The target was L-dopachrome isomerase from Gammaproteobacteria.

Target sequence: MPYLNITTNQSVTDENALLKAASKTVASASGKPESYVMIRLNHNVAMSFAGSTDPAAILDYRSLGLPADRKAFSDALCTLIEQQIGVSGSRTYISMTDSERQNWGWDHSTF

Starting antibody Fv, numbered sequentially along its heavy (H:) and light (L:) chains: VH: QVQLVQSGAEVKKPGASVKVSCKAFGYTFTSYNIHWVRQAPGQGLEWVGWIYPGSALTNYAQKFQGRVTMTRDTSISTAYMELSRLRSDDTAVYYCARLDVITASLDIWGQGTMVTVSS VL: DIQMTQSPSSVSASVGDRVTIACRASESVFNFLNWYQQRPGKAPQLLIYAASSLHSGVPSRFSGSGSGTDFTLTINSLQPEDFATYYCQQMFEAPYTFGGGTKLEIK

Computed backbone of the complex, before any changes:
């Protein structure tokens, strides 16, 4: 049920490596099983941030529950993006959404 | 080869604090969450919380919130659990265990650390 | 919090017997259910993960079944080393609670 949607104006050459790294990071940082983690990557997307088209990213995170220490979670995700994509944390936004079980569908049912 | 080695037994008085260490061997310490689980004498297992050593992110059971602090030192591959304002019902063996996020299971356990709280 | 209830709390059995241990969750944990074995004076050891998957090195006489709220650990043809306490644990939602344990004793 953790869902991370990564959007960047940078090119990602090894998509599979990024997806694997992101999946492990989200599982470890959320404390949830990797088998429920979904990662989505959108790269080479037209973006501006602070009036500039310099390297930028936005992460949309959705889950059943959020880590109590959102600052440390933001740090873990920014570290992932810096290491894998090369976008600075100062040009990365992270939006975090907590979902109710009944609002999260899977396998013909809800959680 | 993969193992977790914990610090030795502790005897404490009520009101004191205890800090248990858990040193990791044979794997990348920063890549796996460390869970802490305790077991009072003759009782079952009770989950205390976890730490992600990669970022120091933690999650504590509500029962321990405000009394437990989990930390780590990545330079020596060691996790710590500190429990403050000890009382006699904190007497237990405290285990650290590694989480494998792929299997969602605690696949490697430390040997346990007995903490005795008595007046 | 998700409550985990094990039954029975203890069972007496002989070498060669088949034993079944039940674990019930207060709400669905899907297949995020593990089984651990704890021998006297030792740390727990993982037996089964994801309700039914055998951990590496665990004998095939151990099996797990169930999903949702109702789970079963089965030990076929008990061996002397199987006399221990068994715990289930849900890993779906923190706090990652354990069942109360089932002590398996020699008859």
């Amino acid at each position: 049920m953790p869902y991370l949607n990564i959007t960047t104006n940078q090119s990602v050459t090894d998509e599979n490596a990024l997806l694997k790294a992101a999946s492990k990071t989200v599982a470890s940082a959320s404390g949830k099983p990797e088998s429920y983690v979904m990662i989505r990557l959108n790269h080479n997307v037209a973006m501006s941030f602070a009036g500039s088209t310099d390297p930028a990213a936005i992460l949309d995170y959705r889950s059943l529950g959020l880590p109590a220490d959102r600052k440390a979670f933001s740090d873990a995700l920014c570290t992932l993006i810096e290491q894998q994509i090369g976008v600075s944390g100062s040009r990365t936004y992270i939006s975090m959404t907590d979902s109710e079980r009944q609002n999260w569908g899977w396998d013909h049912s809800t959680f | 080869q993969v193992q977790l080695v914990q610090s030795g037994a502790e005897v404490k008085k009520p009101g004191a604090s205890v800090k248990v260490s858990c040193k990791a061997f044979g794997y990348t310490f920063t890549s796996y969450n460390i869970h802490w689980v305790r077991q009072a004498p003759g009782q079952g297992l009770e989950w205390v919380g976890w730490i992600y050593p990669g970022s120091a992110l933690t999650n504590y059971a509500q029962k321990f919130q405000g009394r437990v602090t989990m930390t780590r030192d990545t330079s020596i591959s060691t996790a710590y659990m500190e429990l403050s304002r000890l009382r006699s019902d904190d007497t237990a063996v405290y285990y650290c265990a590694r989480l494998d996020v792929i299997t969602a299971s605690l696949d490697i356990w430390g040997q346990g650390t007995m903490v005795t709280v008595s007046s | 919090d998700i409550q985990m209830t094990q039954s029975p709390s203890s069972v007496s059995a002989s070498v060669g017997d088949r034993v079944t241990i039940a674990c019930r969750a207060s709400e669905s944990v899907f297949n995020f259910l593990n089984w651990y074995q704890q021998r006297p004076g030792k740390a727990p050891q993982l037996l089964i993960y994801a309700a039914s998957s055998l951990h590496s090195g665990v004998p095939s006489r151990f099996s797990g079944s169930g999903s949702g709220t109702d789970f079963t650990l089965t030990i076929n043809s008990l061996q002397p080393e199987d006399f221990a306490t068994y715990y289930c644990q849900q890993m779906f939602e923190a706090p990652y609670t354990f069942g109360g344990g089932t002590k398996l004793e020699i008859k």

All structures, and all gains or losses in binding, were computed rather than measured.

The first candidate carried L:Tyr96Trp in CDR-L3, where the tyrosine hydrogen-bonded to the backbone of target Gly31. With this mutation, the binder was predicted to hold the target less firmly, so the starting design remained the baseline. No reliable pose emerged, but tryptophan is bulkier and lacks the hydroxyl, so it probably could not reproduce that bond.

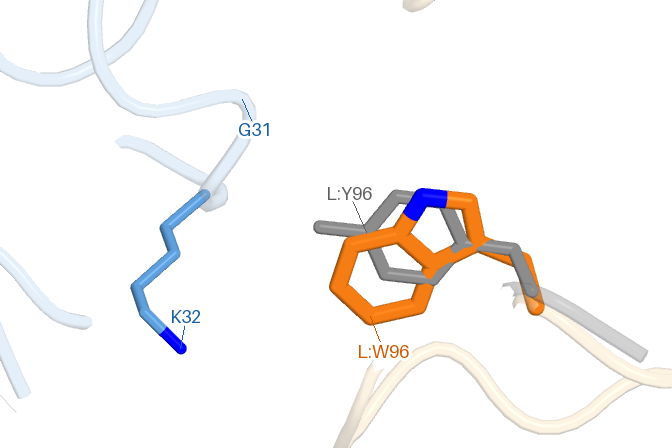
L:Tyr96Trp beside target Gly31 and Lys32, with the old side chain gray, the new one orange and target residues blue. Throughout, dashed lines are the polar contacts of just the one model drawn; the text goes by what most predictions agree on, which may be fewer bonds.

Next came H:Asn33Pro in CDR-H1. The asparagine lay against target Ser28 and hydrogen-bonded to its backbone. Predicted binding worsened, and the mutation was dropped. The bound arrangement was uncertain, although proline, which cannot donate a hydrogen bond and constrains the backbone, was a poor chemical substitute.

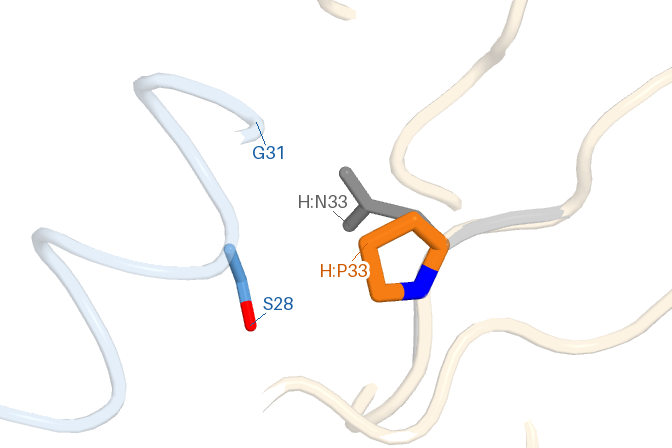
H:Asn33Pro, laid onto the earlier design's pose, with target Ser28 and Gly31.

H:Val101Tyr enlarged a CDR-H3 residue that touched target Ala27 and Glu34 and shared a backbone-to-backbone hydrogen bond with the latter. It destabilized the modelled complex and was set aside. The new contacts could not be trusted, but the ring may have fitted poorly where the compact valine had sat.

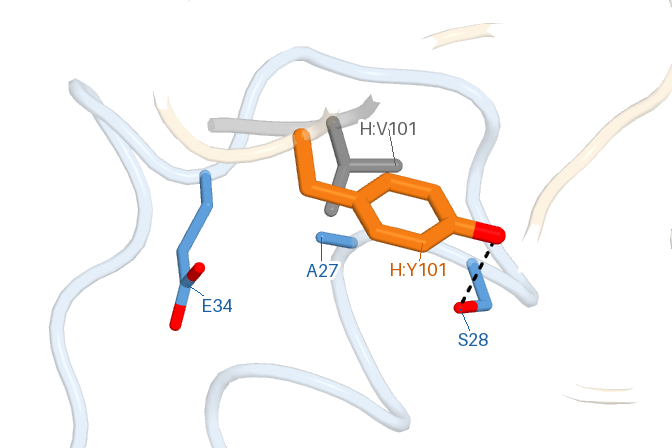
H:Val101Tyr with target Ala27, Ser28 and Glu34.

H:Ser31Phe replaced a CDR-H1 serine that only grazed target Ser28. When introduced into the baseline, it impaired predicted binding and was not kept. Without a dependable pose, the contacts offered no explanation.

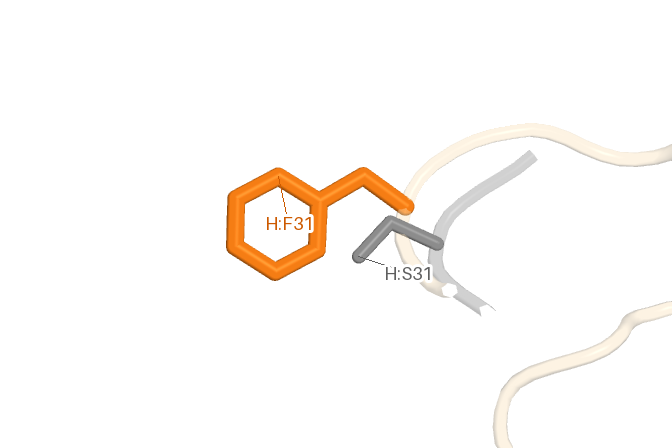
H:Ser31Phe, with no target residue close enough to be drawn.

L:Phe30His altered the CDR-L1 ring resting against target Trp106 and Phe111. This candidate was expected to grip the target less firmly, and the baseline stood. Its placement was unresolved, but a smaller, more polar histidine plausibly suited that hydrophobic, aromatic patch less well.

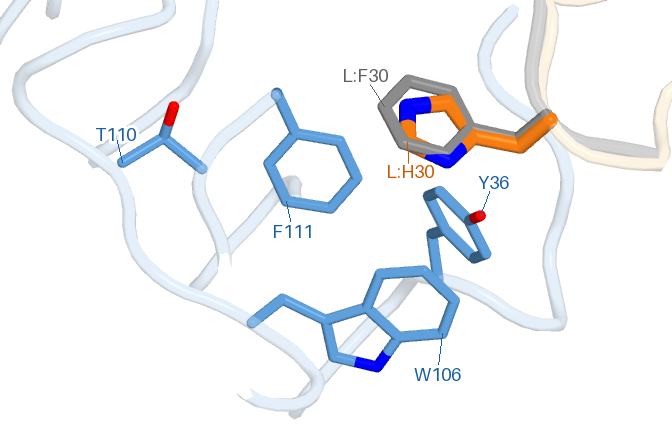
L:Phe30His with target Tyr36, Trp106, Thr110 and Phe111.

H:Val101Asn/L:Phe30His changed both the valine on target Ala27 and Glu34 and the phenylalanine on target Trp106 and Phe111. Computed binding worsened, no convincing pose was found, and neither mutation was retained. Because the histidine had been unfavorable alone, the asparagine's own effect remained unknown.

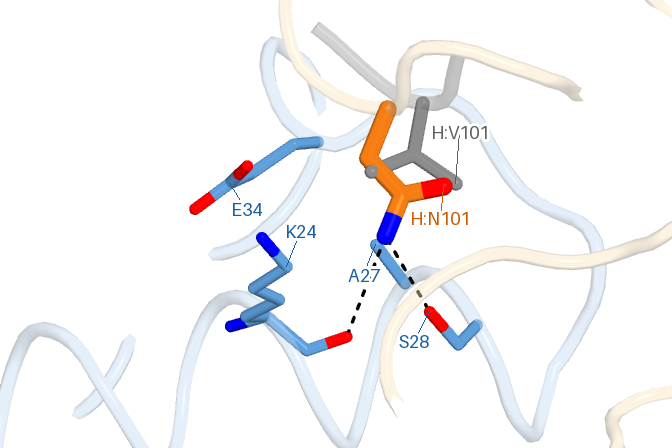
H:Val101Asn with target Lys24, Ala27, Ser28 and Glu34.

H:Ser55Val lay in CDR-H2, where the serine made only glancing contact with target Ala72 and Ala76. The mutation greatly stabilized the modelled complex and entered the baseline. Valine settled against Asp75 and Ala76 on a target helix, where its branched, nonpolar side chain probably covered surface that serine had left open. Even a charged residue such as aspartate offers a methylene group for this kind of packing.

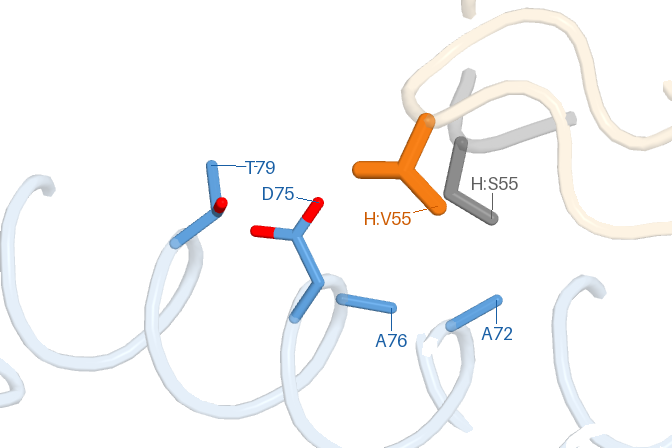
H:Ser55Val with target Ala72, Asp75, Ala76 and Thr79.

L:Glu27Tyr removed a CDR-L1 glutamate that formed a salt bridge with target Arg101. Introduced into the new baseline, it had little effect on predicted binding and was not adopted. Tyrosine merely brushed the arginine, suggesting that the bridge had contributed little. Charges give up favorable interactions with water when they pair, which can cancel much of the gain.

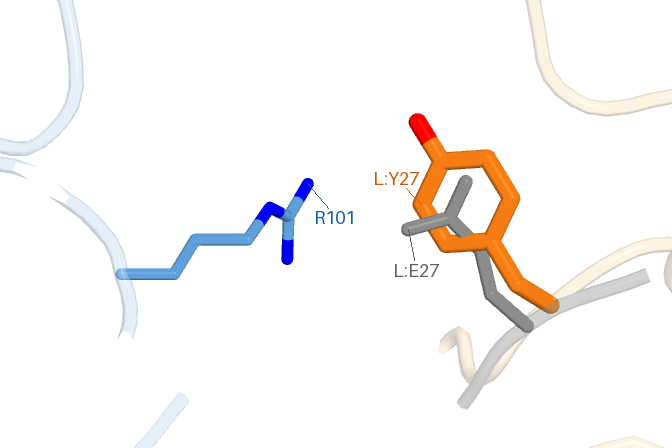
L:Glu27Tyr with target Arg101.

H:Val101Tyr was then tried on the baseline containing H:Val55, again replacing the valine against target Ala27 and Glu34. The binder was predicted to hold less firmly, so valine stayed. Tyrosine kept the packing and backbone hydrogen bond with target Glu34 but exchanged Ala27 for Lys24. Elsewhere, H:Ser31 gained a hydrogen bond to target Lys24, while H:Trp50 lost contact with target Ala29. The larger ring may have shifted how the heavy chain sat on this helix.

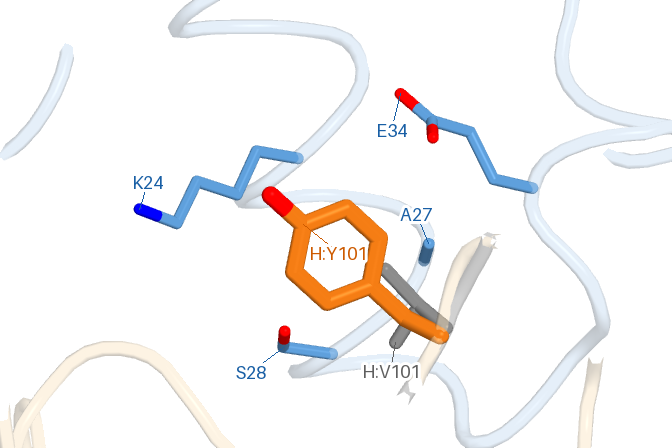
H:Val101Tyr with target Lys24, Ala27, Ser28 and Glu34.

H:Ile102Ala shortened the neighboring CDR-H3 residue, which scarcely reached target Glu34. Predicted binding improved, and the mutation was carried forward. Alanine was just as marginal a contact, but H:Val101 now also leaned on target Ser28. The benefit was perhaps indirect, with less bulk allowing the loop to settle.

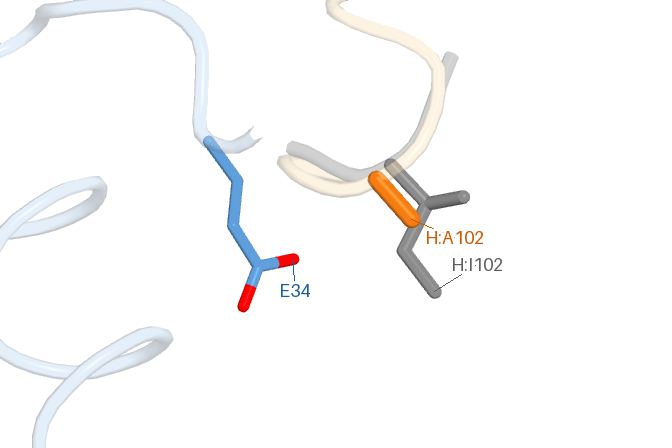
H:Ile102Ala with target Glu34.

H:Gly54Leu added a side chain at a CDR-H2 position that had no consistent contact with the target. The computed complex became more stable, and this candidate became the baseline. Leucine reached target Thr79, while H:Val101 lost its contact with target Ser28. The gain probably came from extending the nonpolar packing beside H:Val55 by another turn of the target helix.

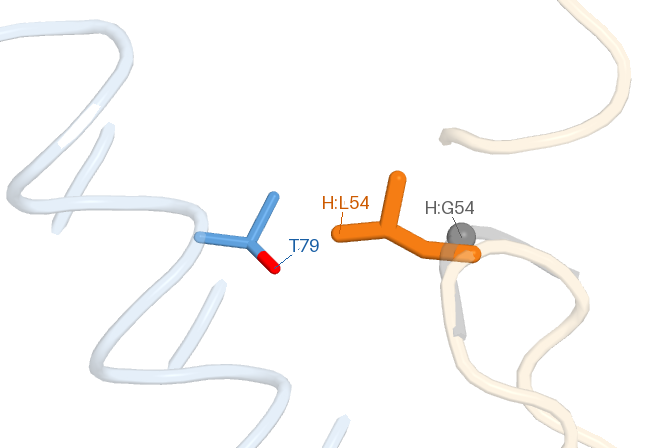
H:Gly54Leu with target Thr79.

L:Glu93Gln neutralized a CDR-L3 glutamate that was salt-bridged to target Arg101. It left predicted binding about the same, and glutamate was retained. Glutamine hydrogen-bonded to the arginine, and H:Val101 picked up contact with target Lys24. A neutral polar partner thus seemed sufficient here.

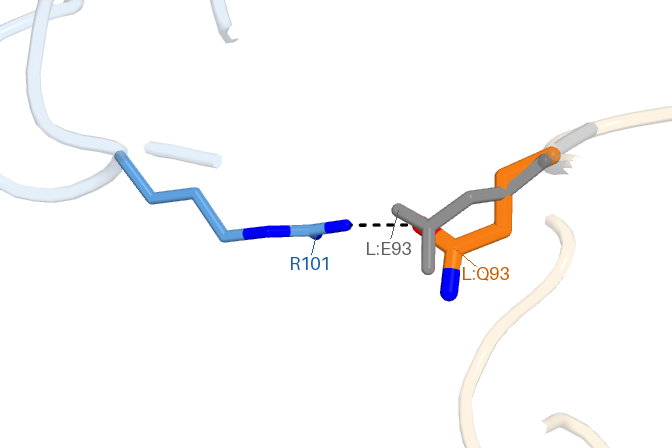
L:Glu93Gln with target Arg101.

H:Val55Trp replaced the CDR-H2 valine seated on target Asp75 and Ala76. With tryptophan, the binder was predicted to hold the target far less firmly, and the baseline was kept. Yet the ring preserved those contacts and added target Thr79. H:Trp50 also gained contact with target Ser30, H:Ala104 with target Pro33, and L:Glu27 a salt bridge to target Arg101. These contacts did not explain the loss, though accommodating so large a ring may have strained the fit.

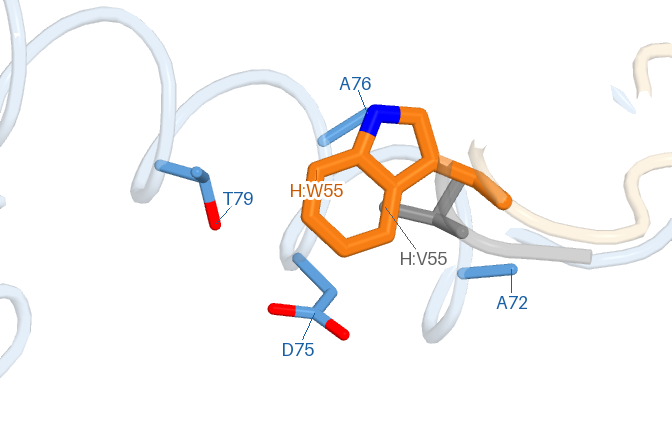
H:Val55Trp with target Ala72, Asp75, Ala76 and Thr79.

H:Asn33Met/H:Val101Tyr exchanged both the asparagine bonded to the backbone of target Ser28 and the valine touching target Ala27 and Glu34. Computed binding worsened sharply, and the pair was discarded. No trustworthy pose was obtained. Losing the amide's hydrogen bond may have compounded the cost of tyrosine, but methionine was never tested alone.

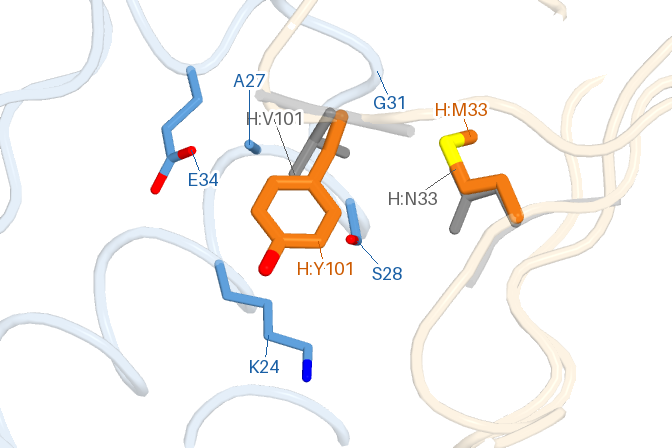
H:Asn33Met/H:Val101Tyr with target Lys24, Ala27, Ser28, Gly31 and Glu34.

H:Tyr32Arg changed a CDR-H1 tyrosine that lightly touched target Lys24. It destabilized the predicted complex and was left out. Arginine found no lasting contact with the target, and its positive charge may have been repelled by the lysine.

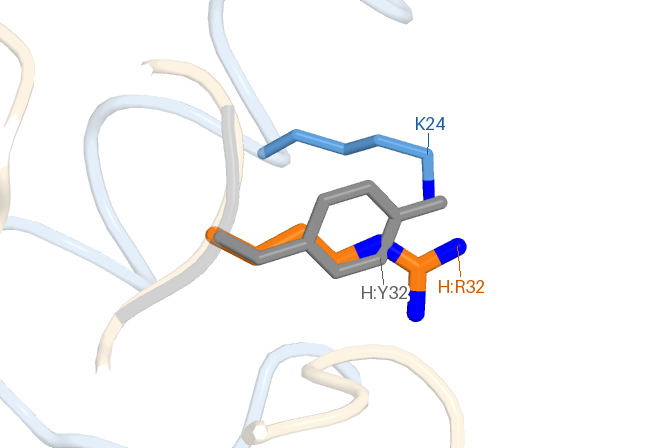
H:Tyr32Arg with target Lys24.

H:Tyr32Asp put a negative charge in place of the same tyrosine at the edge of target Lys24. It had little effect on computed binding, so tyrosine stayed. Aspartate did form a salt bridge with the lysine, perhaps only repaying the cost of shedding water and losing the ring.

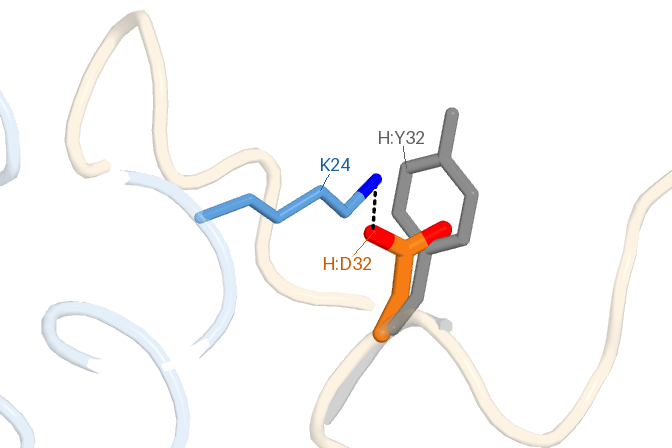
H:Tyr32Asp with target Lys24.

L:Phe30Tyr/L:Phe32Val altered two CDR-L1 rings, the former lying on target Trp106 and Phe111 and the latter on target Pro33 and Tyr36. With both mutations, the binder was predicted to hold the target more firmly, and they joined the baseline. L:Tyr30 kept its aromatic partners and added target Tyr36, while L:Val32 retained only target Pro33. H:Val101 also gained contact with target Lys24. The smaller residue may have made room for the tyrosine, but neither mutation was isolated, so the credit belonged to the pair.

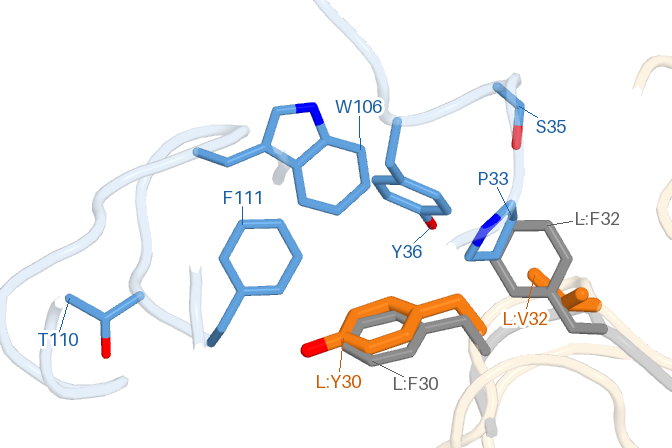
L:Phe30Tyr/L:Phe32Val with target Pro33, Ser35, Tyr36, Trp106, Thr110 and Phe111.

The best design overall carried H:Gly54Leu/H:Ser55Val/H:Ile102Ala/L:Phe30Tyr/L:Phe32Val. It was predicted to bind far better than the start, and its interface was modelled with confidence.

Final sequence: VH: QVQLVQSGAEVKKPGASVKVSCKAFGYTFTSYNIHWVRQAPGQGLEWVGWIYPLVALTNYAQKFQGRVTMTRDTSISTAYMELSRLRSDDTAVYYCARLDVATASLDIWGQGTMVTVSS VL: DIQMTQSPSSVSASVGDRVTIACRASESVYNVLNWYQQRPGKAPQLLIYAASSLHSGVPSRFSGSGSGTDFTLTINSLQPEDFATYYCQQMFEAPYTFGGGTKLEIK

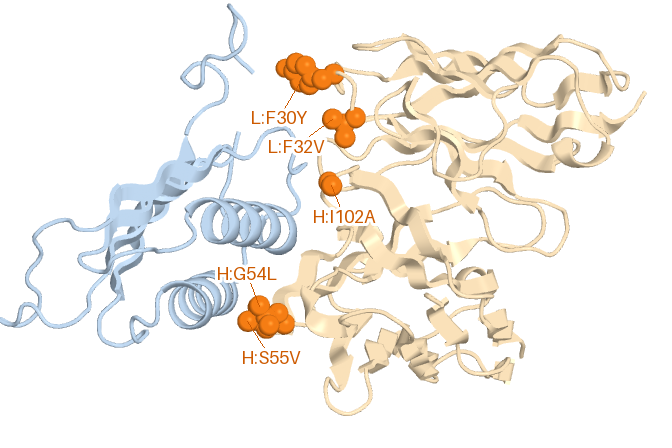
The whole final complex, with the target pale blue, the binder pale orange and side chains that differ from the start as orange spheres.

Taken together, the predictions favored aliphatic side chains along the target helix bearing Ala72, Asp75, Ala76 and Thr79: leucine at H:54 and valine at H:55, beside the unchanged H:Leu57. Around target Lys24 to Glu34, they favored a compact valine at H:101, a small residue at H:102, and the hydrogen-bond donors H:Asn33 and L:Tyr96 facing the backbone of target Ser28 and Gly31. The target's aromatic patch of Tyr36, Trp106 and Phe111 was best served by tyrosine at L:30, paired with valine at L:32 on nearby target Pro33. H:Trp50, H:Tyr52 and L:Phe92 also lined the interface but were never varied.

The predictions disfavored large rings at H:31, H:55 and H:101, tryptophan at L:96, proline at H:33, histidine at L:30 and arginine at H:32. Adding or removing an individual salt bridge to target Lys24 or Arg101 made little computed difference, so the favored approach was to preserve the hydrogen bonds to the target's backbone and match nonpolar side chains to the space available.